# Designing a minibinder against a Methanosphaera DUF5655 domain-containing protein

Target sequence: MTYGDKSIVEIIGDDEYPLCEMFNKLISRIDSKTSNVVKQINDDEIIYSNRNMEFAKIIPEEDHVKVIVEVPYDRIIDLSGRCSVEKFAGYNETDLVSFNITNQMDMQYAVSMYDQAYTYVKRLKL

Starting binder: NEEEKKEEEREENLDMLINAFNQVKMVLDMISETEPGSPEYKELMKLLKVAIPLFKKHLKAYLAS

A model of the two together, with the target as the first chain:
Amino acid sequence: MTYGDKSIVEIIGDDEYPLCEMFNKLISRIDSKTSNVVKQINDDEIIYSNRNMEFAKIIPEEDHVKVIVEVPYDRIIDLSGRCSVEKFAGYNETDLVSFNITNQMDMQYAVSMYDQAYTYVKRLKL
Amino acid sequence: NEEEKKEEEREENLDMLINAFNQVKMVLDMISETEPGSPEYKELMKLLKVAIPLFKKHLKAYLAS
Repeated sequence: MTYGDKSIVEIIGDDEYPLCEMFNKLISRIDSKTSNVVKQINDDEIIYSNRNMEFAKIIPEEDHVKVIVEVPYDRIIDLSGRCSVEKFAGYNETDLVSFNITNQMDMQYAVSMYDQAYTYVKRLKL
Repeated sequence: NEEEKKEEEREENLDMLINAFNQVKMVLDMISETEPGSPEYKELMKLLKVAIPLFKKHLKAYLAS
């Protein structure tokens, strides 16, 4: 799943991973944007949650960085139609909305999807 | 209660309006990074032509709520 089946911690410092710089830039941009988000680094994914509700994941794969957001698809705007959608597969009957990035321009799209999912989750009433 | 549900609907409309506005901004930022006349520029111009009416639609929905 991850590049070389390595852990996230191994990949962060891995000069051989062609997308390492982009992966680290994406994480840095996301980490700077939100104050009420808990970040967890597992062996094979980075998970972002708000009030114990997971809403975003980042996975450094062989040929791309995969971004997954957990939000009802009708509550986000996916202009380019790049997302793959798995209906009702997320927490609390949200959708799993995923897309792959390979370049710097794709990073703007990833940040946009992260922002839209966070906007949704922060307004949920527990 | 009905009043609380109506406030939630208005807040959701605001979220969608904000999302739509940010999509227009994202597309404009991407356009500014591409060479005019390139295939990427032309695709982004097509997205902009969709994003603007969508923003206007959500603005109207929010103002009506």

All structures and outcomes here are computed predictions, plausible but unverified by measurement.

## The middle and far end of the interface

Q: In the starting design, the first parent, Ala51 on helix 2 rests against target Leu79. What does A51Y do?

A: It brings a large predicted loss. Tyr51 still meets Leu79, but binder Gln23 and Leu47 lose touch with that leucine, and binder Glu11 loses its salt bridge to target Arg123. The bulky ring probably props the surfaces apart.

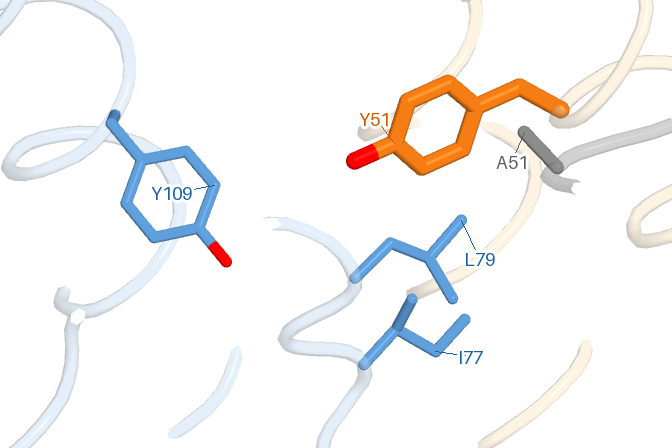
A51Y near target Ile77, Leu79 and Tyr109, with the old side chain gray, the new one orange and target residues blue. These views use one predicted model apiece and draw its polar contacts as dashes; the description keeps to bonds found in a majority of the models.

Q: Binder Met30, late in helix 1, lies against target Met105, Gln108 and Tyr109. How does M30T fare?

A: It underperforms in silico. Thr30 hydrogen-bonds to Gln108 but reaches neither Met105 nor Tyr109. The polar bonding apparently cannot make up for methionine's broad nonpolar coverage.

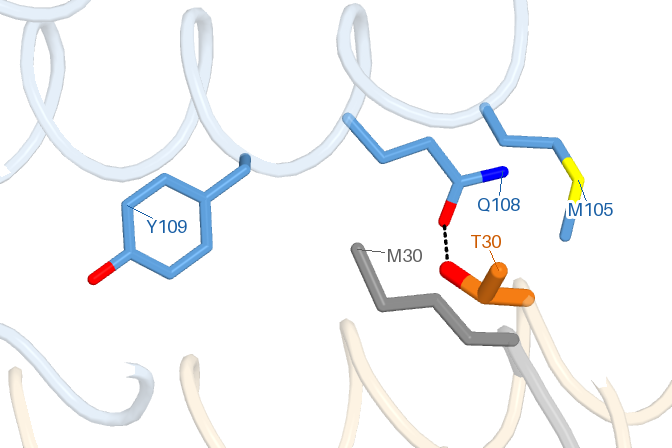
M30T beside target Met105, Gln108 and Tyr109.

Q: Midway along helix 1, binder Gln23 touches target Ile77 and Leu79 and hydrogen-bonds to target Ser112. What follows from Q23N?

A: The modelled interaction gets stronger, and this design becomes the parent. Asn23 keeps the Leu79 contact and the Ser112 bond, although it and binder Leu54 ease away from Ile77. The shorter amide may make the same bond with less crowding.

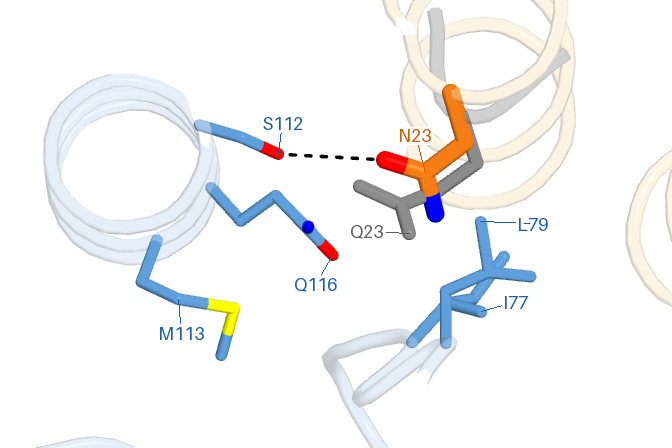
Q23N among target Ile77, Leu79 and Ser112.

Q: Binder Asn23 now touches target Leu79 and bonds to Ser112. What about N23M?

A: This replacement is expected to hurt. Met23 contacts Ile77 and Leu79, and binder Leu54 regains Ile77, but the Ser112 hydrogen bond disappears. That bond seems to be worth more here than added nonpolar contact.

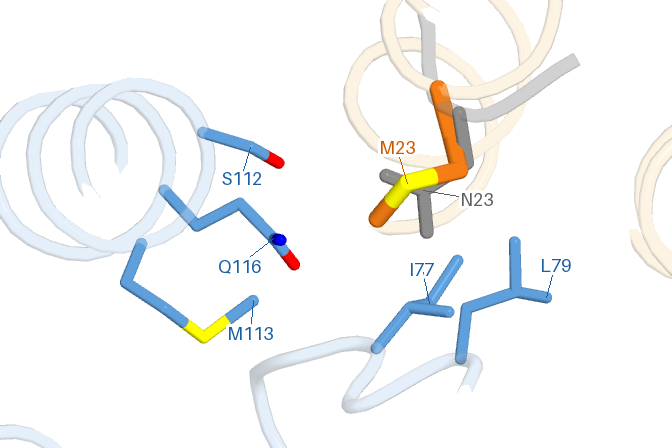
N23M among target Ile77, Leu79 and Ser112.

## The target's arginine pair

Q: On helix 1, binder Asp15 forms salt bridges with target Arg75 and Arg123 and touches Thr119. Binder Val27 and Glu33 graze target Leu79 and Gln108, respectively. What do D15P, V27S and E33Q do together?

A: They come out far behind in the prediction, with no reliable placement of the binder. Proline removes the negative charge and can distort a helix, making D15P a likely cause, though the trial does not isolate it.

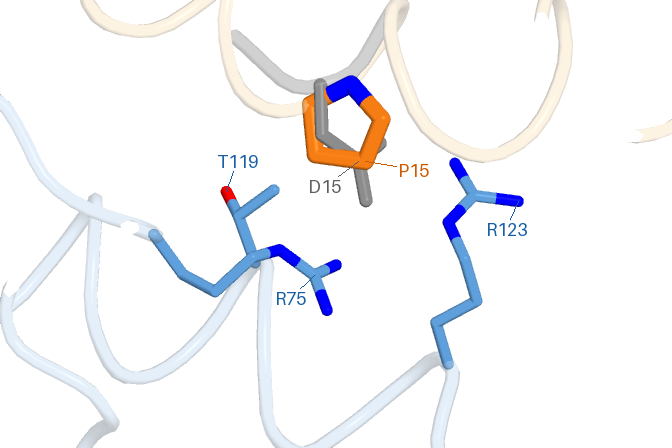
D15P laid onto the parent's pose, near target Arg75, Thr119 and Arg123.

Q: Binder Glu12 pairs with target Arg75, Asp15 pairs with both arginines, and binder Leu47 on helix 2 meets target Leu79 and Ser80. What is the effect of E12R, D15H and L47A?

A: The predicted loss is large, and no dependable bound arrangement emerges. Removing two acids and placing a positive charge near the arginines probably spoils the charge match. The smaller Ala47 may also contribute.

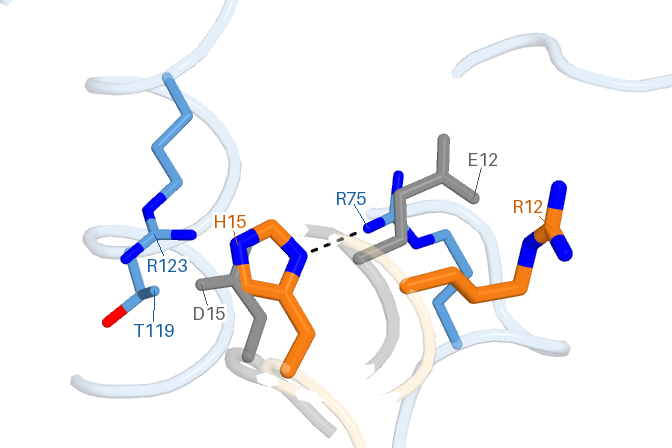
D15H and E12R with target Arg75, Thr119 and Arg123.

## The target's Ile77–Leu79 loop and neighbouring helix

Q: Binder Ala20 skims target Ile77, binder Glu40 touches target Met105, and binder Ala51 sits against target Leu79. How do A20G, E40D and A51T compare with the parent?

A: The modelled interaction gets weaker. All three positions keep their contacts, so these do not explain the result. Each new residue favors a helix less than the old one, which could matter.

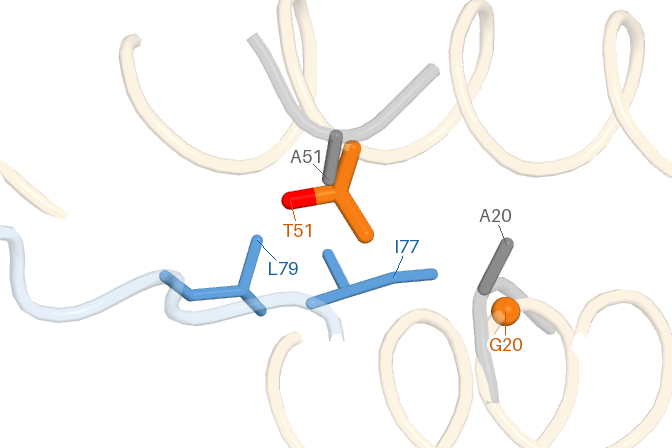
A51T and A20G beside target Ile77 and Leu79.

Q: Binder Met26 on helix 1 nestles among target Gln108, Tyr109 and Ser112. On helix 2, Leu47 meets target Leu79 and Ser80, while Leu54 brushes target Ile77 and Leu79. What happens with M26E, L47N and L54T?

A: The variant underperforms badly in silico. Glu26 forms salt bridges with target Arg29 and Lys33 and touches Val111, but lies near the target's negative Asp115. Asn47 grazes Gln108, Thr54 meets Ile77, and binder Ala51 leaves Leu79. Making three nonpolar residues polar appears to shift the binder into a poorer position.

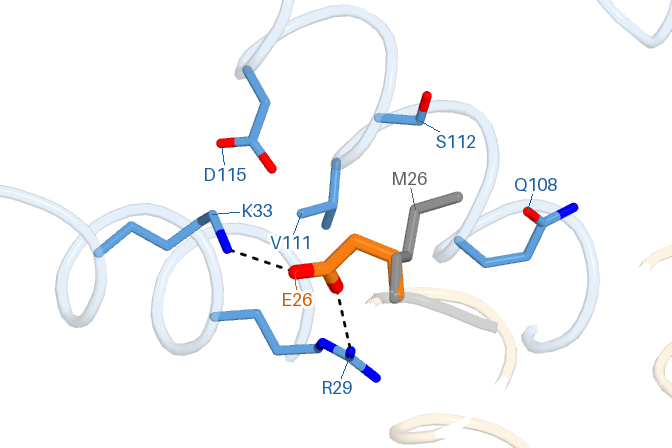
M26E with the parent laid onto the new pose, showing target Arg29, Lys33, Val111 and Asp115.

Q: Early in helix 2, binder Glu40 leans on target Met105. Does E40V matter?

A: The prediction is essentially unchanged, and the parent stays. Val40 makes no lasting target contact, suggesting that this position contributes little.

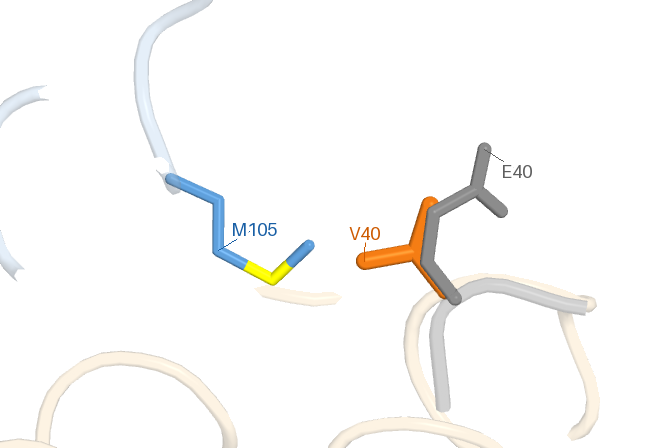
E40V near target Met105.

Q: Binder Met26 contacts target Gln108, Tyr109 and Ser112. What does M26K do alone?

A: It is expected to hurt greatly, and the binder's position becomes uncertain. Lysine is long and flexible like methionine, but its charged tip is probably costly to bury among these uncharged residues.

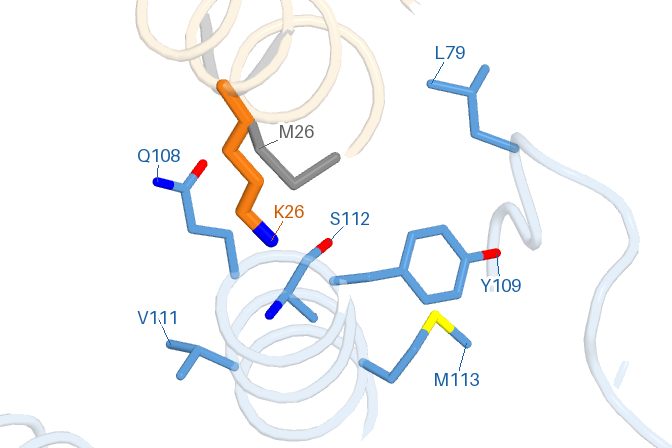
M26K laid onto the parent's pose, among target Gln108, Tyr109 and Ser112.

## Along binder helix 1

Q: Binder Glu11 rests against target Arg123, binder Ile18 has no regular target partner, and binder Leu54 brushes target Ile77 and Leu79. What comes of E11I, I18V and L54I?

A: Together they outperform the parent in silico, and all three are carried forward. Ile11 keeps the Arg123 contact, Val18 still lacks a partner, and Ile54 settles against Ile77. Better packing on Ile77 or on the arginine's nonpolar stem could be responsible, but no single replacement can be credited.

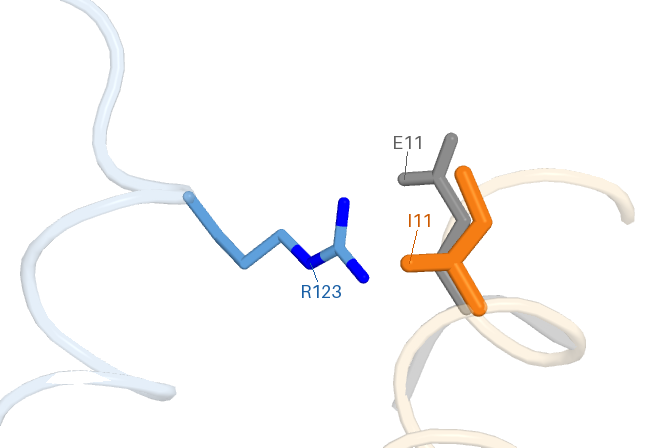
E11I beside target Arg123.

Q: Binder Glu12 lies along target Arg75 and forms a salt bridge with it. How does E12Y fare?

A: It comes out behind in the prediction. Tyr12 still touches Arg75 but cannot form the salt bridge, so charge appears to be what this position supplies.

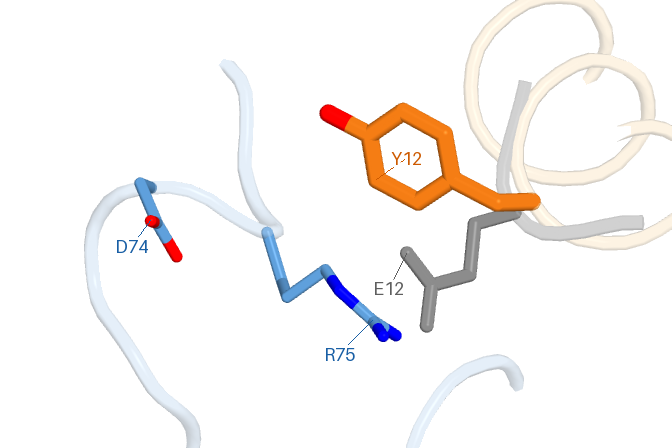
E12Y beside target Asp74 and Arg75.

Q: Binder Val27 makes only glancing contact with target Leu79. What does V27P do?

A: The modelled interaction gets much weaker. Pro27 has no consistent target contact, while binder Glu43 picks up target Met105. Because proline lacks the backbone NH that a helix needs, distortion of helix 1 is a likelier cause than the small lost contact.

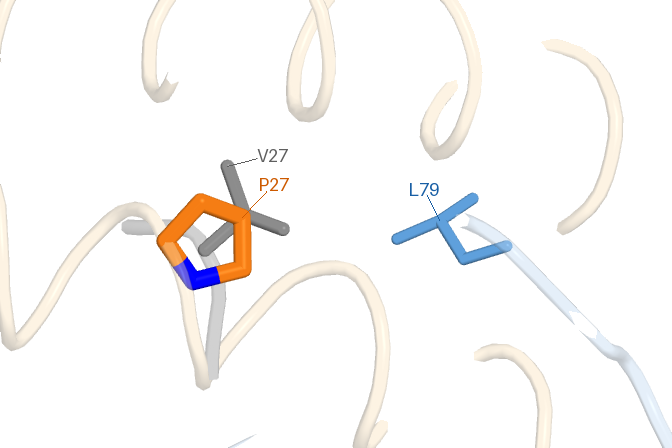
V27P near target Leu79.

Q: Near the start of helix 1, binder Glu8 just reaches target Lys125. What about E8M?

A: It comes out about level in the prediction and is not kept. Met8 finds no stable partner, and the faint contact it gives up seems dispensable.

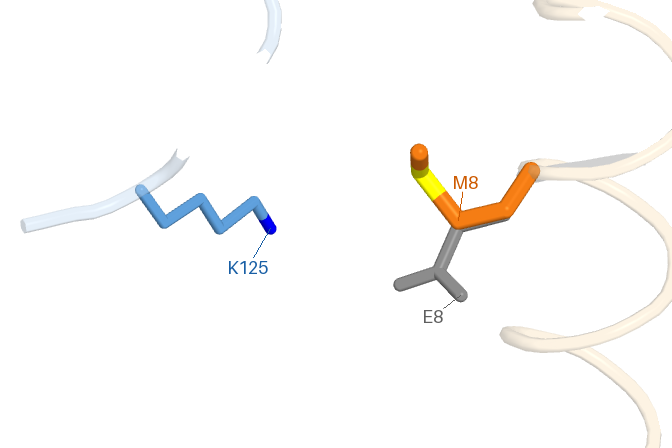
E8M near target Lys125.

## Both binder helices at the target loop

Q: Binder Met26 touches target Gln108 and Tyr109. Binder Leu47 and Ala51 both meet target Leu79, with Leu47 also reaching Tyr109. What follows from M26V, L47P and A51R?

A: A large predicted loss follows, without a trustworthy model of the complex. Shorter reach at 26, a proline within helix 2 and a bulky charge at 51 could each contribute.

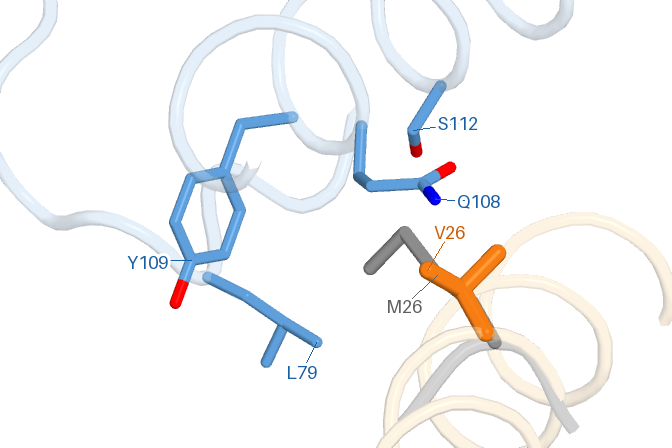
M26V laid onto the parent's pose, near target Leu79, Gln108, Tyr109 and Ser112.

Q: Binder Leu47 spans target Leu79 and Tyr109. What does L47V do?

A: It is expected to help, and joins the parent. Val47 keeps Leu79 and gives up Tyr109. The contacts alone do not explain the gain, though a compact side chain may fit more easily beside the loop.

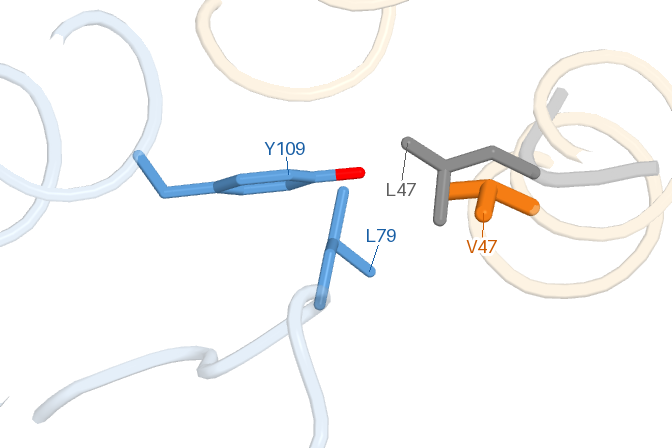
L47V beside target Leu79 and Tyr109.

Q: Binder Met16 on helix 1 lies across target Arg75 and Ile77, while binder Val47 and Ala51 meet target Leu79. How do M16L, V47I and A51L fare?

A: They fall far behind in the prediction, leaving the binding geometry unresolved. All three positions remain nonpolar, so shape is the likely problem. Extra bulk at 51 would echo A51Y, but the other replacements may share the blame.

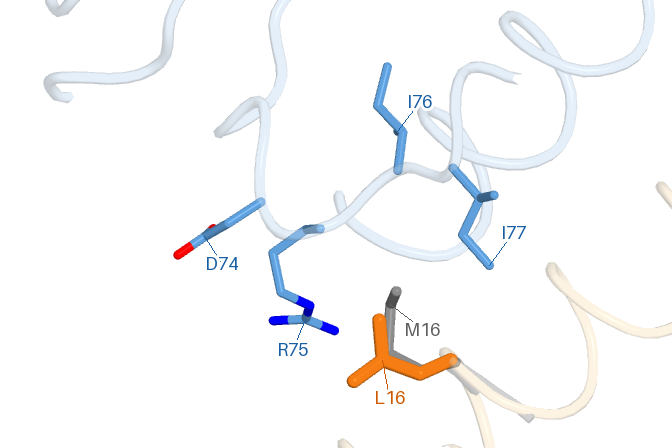
M16L laid onto the parent's pose, near target Arg75, Ile76 and Ile77.

Q: Binder Asp15 touches target Thr119 and pairs with Arg123. Binder Asn23 meets target Leu79 and hydrogen-bonds to Ser112 and the Ile77 backbone, while binder Met26 contacts target Gln108, Tyr109 and Ser112. What do D15A, N23Q and M26L do?

A: The modelled interaction weakens sharply. Ala15 only grazes Arg123, Gln23 keeps the Ser112 bond but loses the backbone bond, and Leu26 merely skims Gln108 and Ser112. A new hydrogen bond from binder Asn19 to the target's Arg75 backbone apparently cannot offset these combined losses.

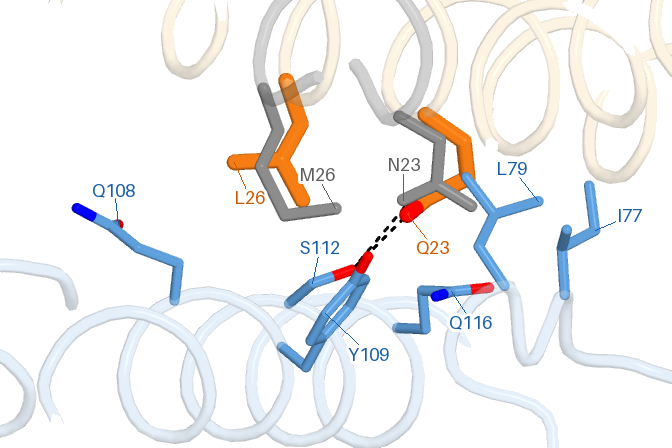
N23Q and M26L among target Ile77, Leu79, Gln108, Tyr109 and Ser112.

Q: Binder Asn19 on helix 1 touches target Gln116, Glu35 in the binder's loop has no regular target partner, and binder Val47 meets target Leu79. What is the result of N19A, E35P and V47L?

A: The combination is expected to hurt considerably. Ala19 keeps Gln116, Pro35 stays unengaged, and Leu47 regains target Tyr109. Binder Met16 gains target Ile76, but binder Met30 loses Tyr109, Asn23 loses its bond to the target backbone, and Glu8 loses a salt bridge to target Lys125. Undoing L47V probably explains part of the loss.

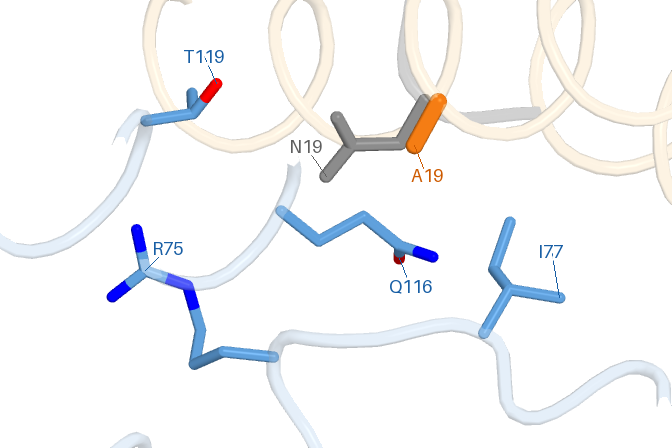
N19A near target Arg75, Ile77, Gln116 and Thr119.

## The whole interface

The best design carries E11I, I18V, Q23N, L47V and L54I. It comes out far ahead of the start in the prediction, with a confidently modelled interface.

Final binder: NEEEKKEEERIENLDMLVNAFNNVKMVLDMISETEPGSPEYKELMKVLKVAIPIFKKHLKAYLAS

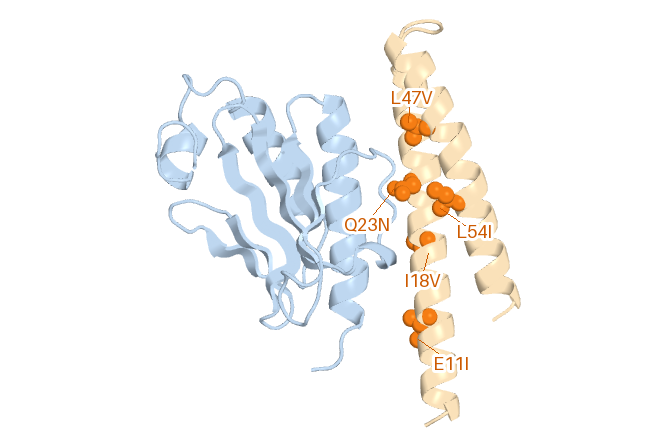
The final complex, with the target pale blue, the binder pale orange and side chains that differ from the start as orange spheres.

On binder helix 1, the predictions favor acids at 12 and 15, facing target Arg75 and Arg123, although 15 is only ever changed in combination. At 23 they favor asparagine, a short amide that bonds to target Ser112 and the Ile77 backbone. Long, flexible, nonpolar methionines suit 26 and 30, against target Gln108 and Tyr109, and possibly 16, against target Arg75 and Ile77.

On binder helix 2, they favor compact nonpolar side chains: Val47 and Ala51 against target Leu79 and, less certainly, Ile54 against target Ile77. Binder positions 8 and 40 appear tolerant. The changes to avoid, according to the predictions, are proline within a helix, bulk at 51, charge at 26, a short polar residue at 30, and removal of the acids facing the target's arginines.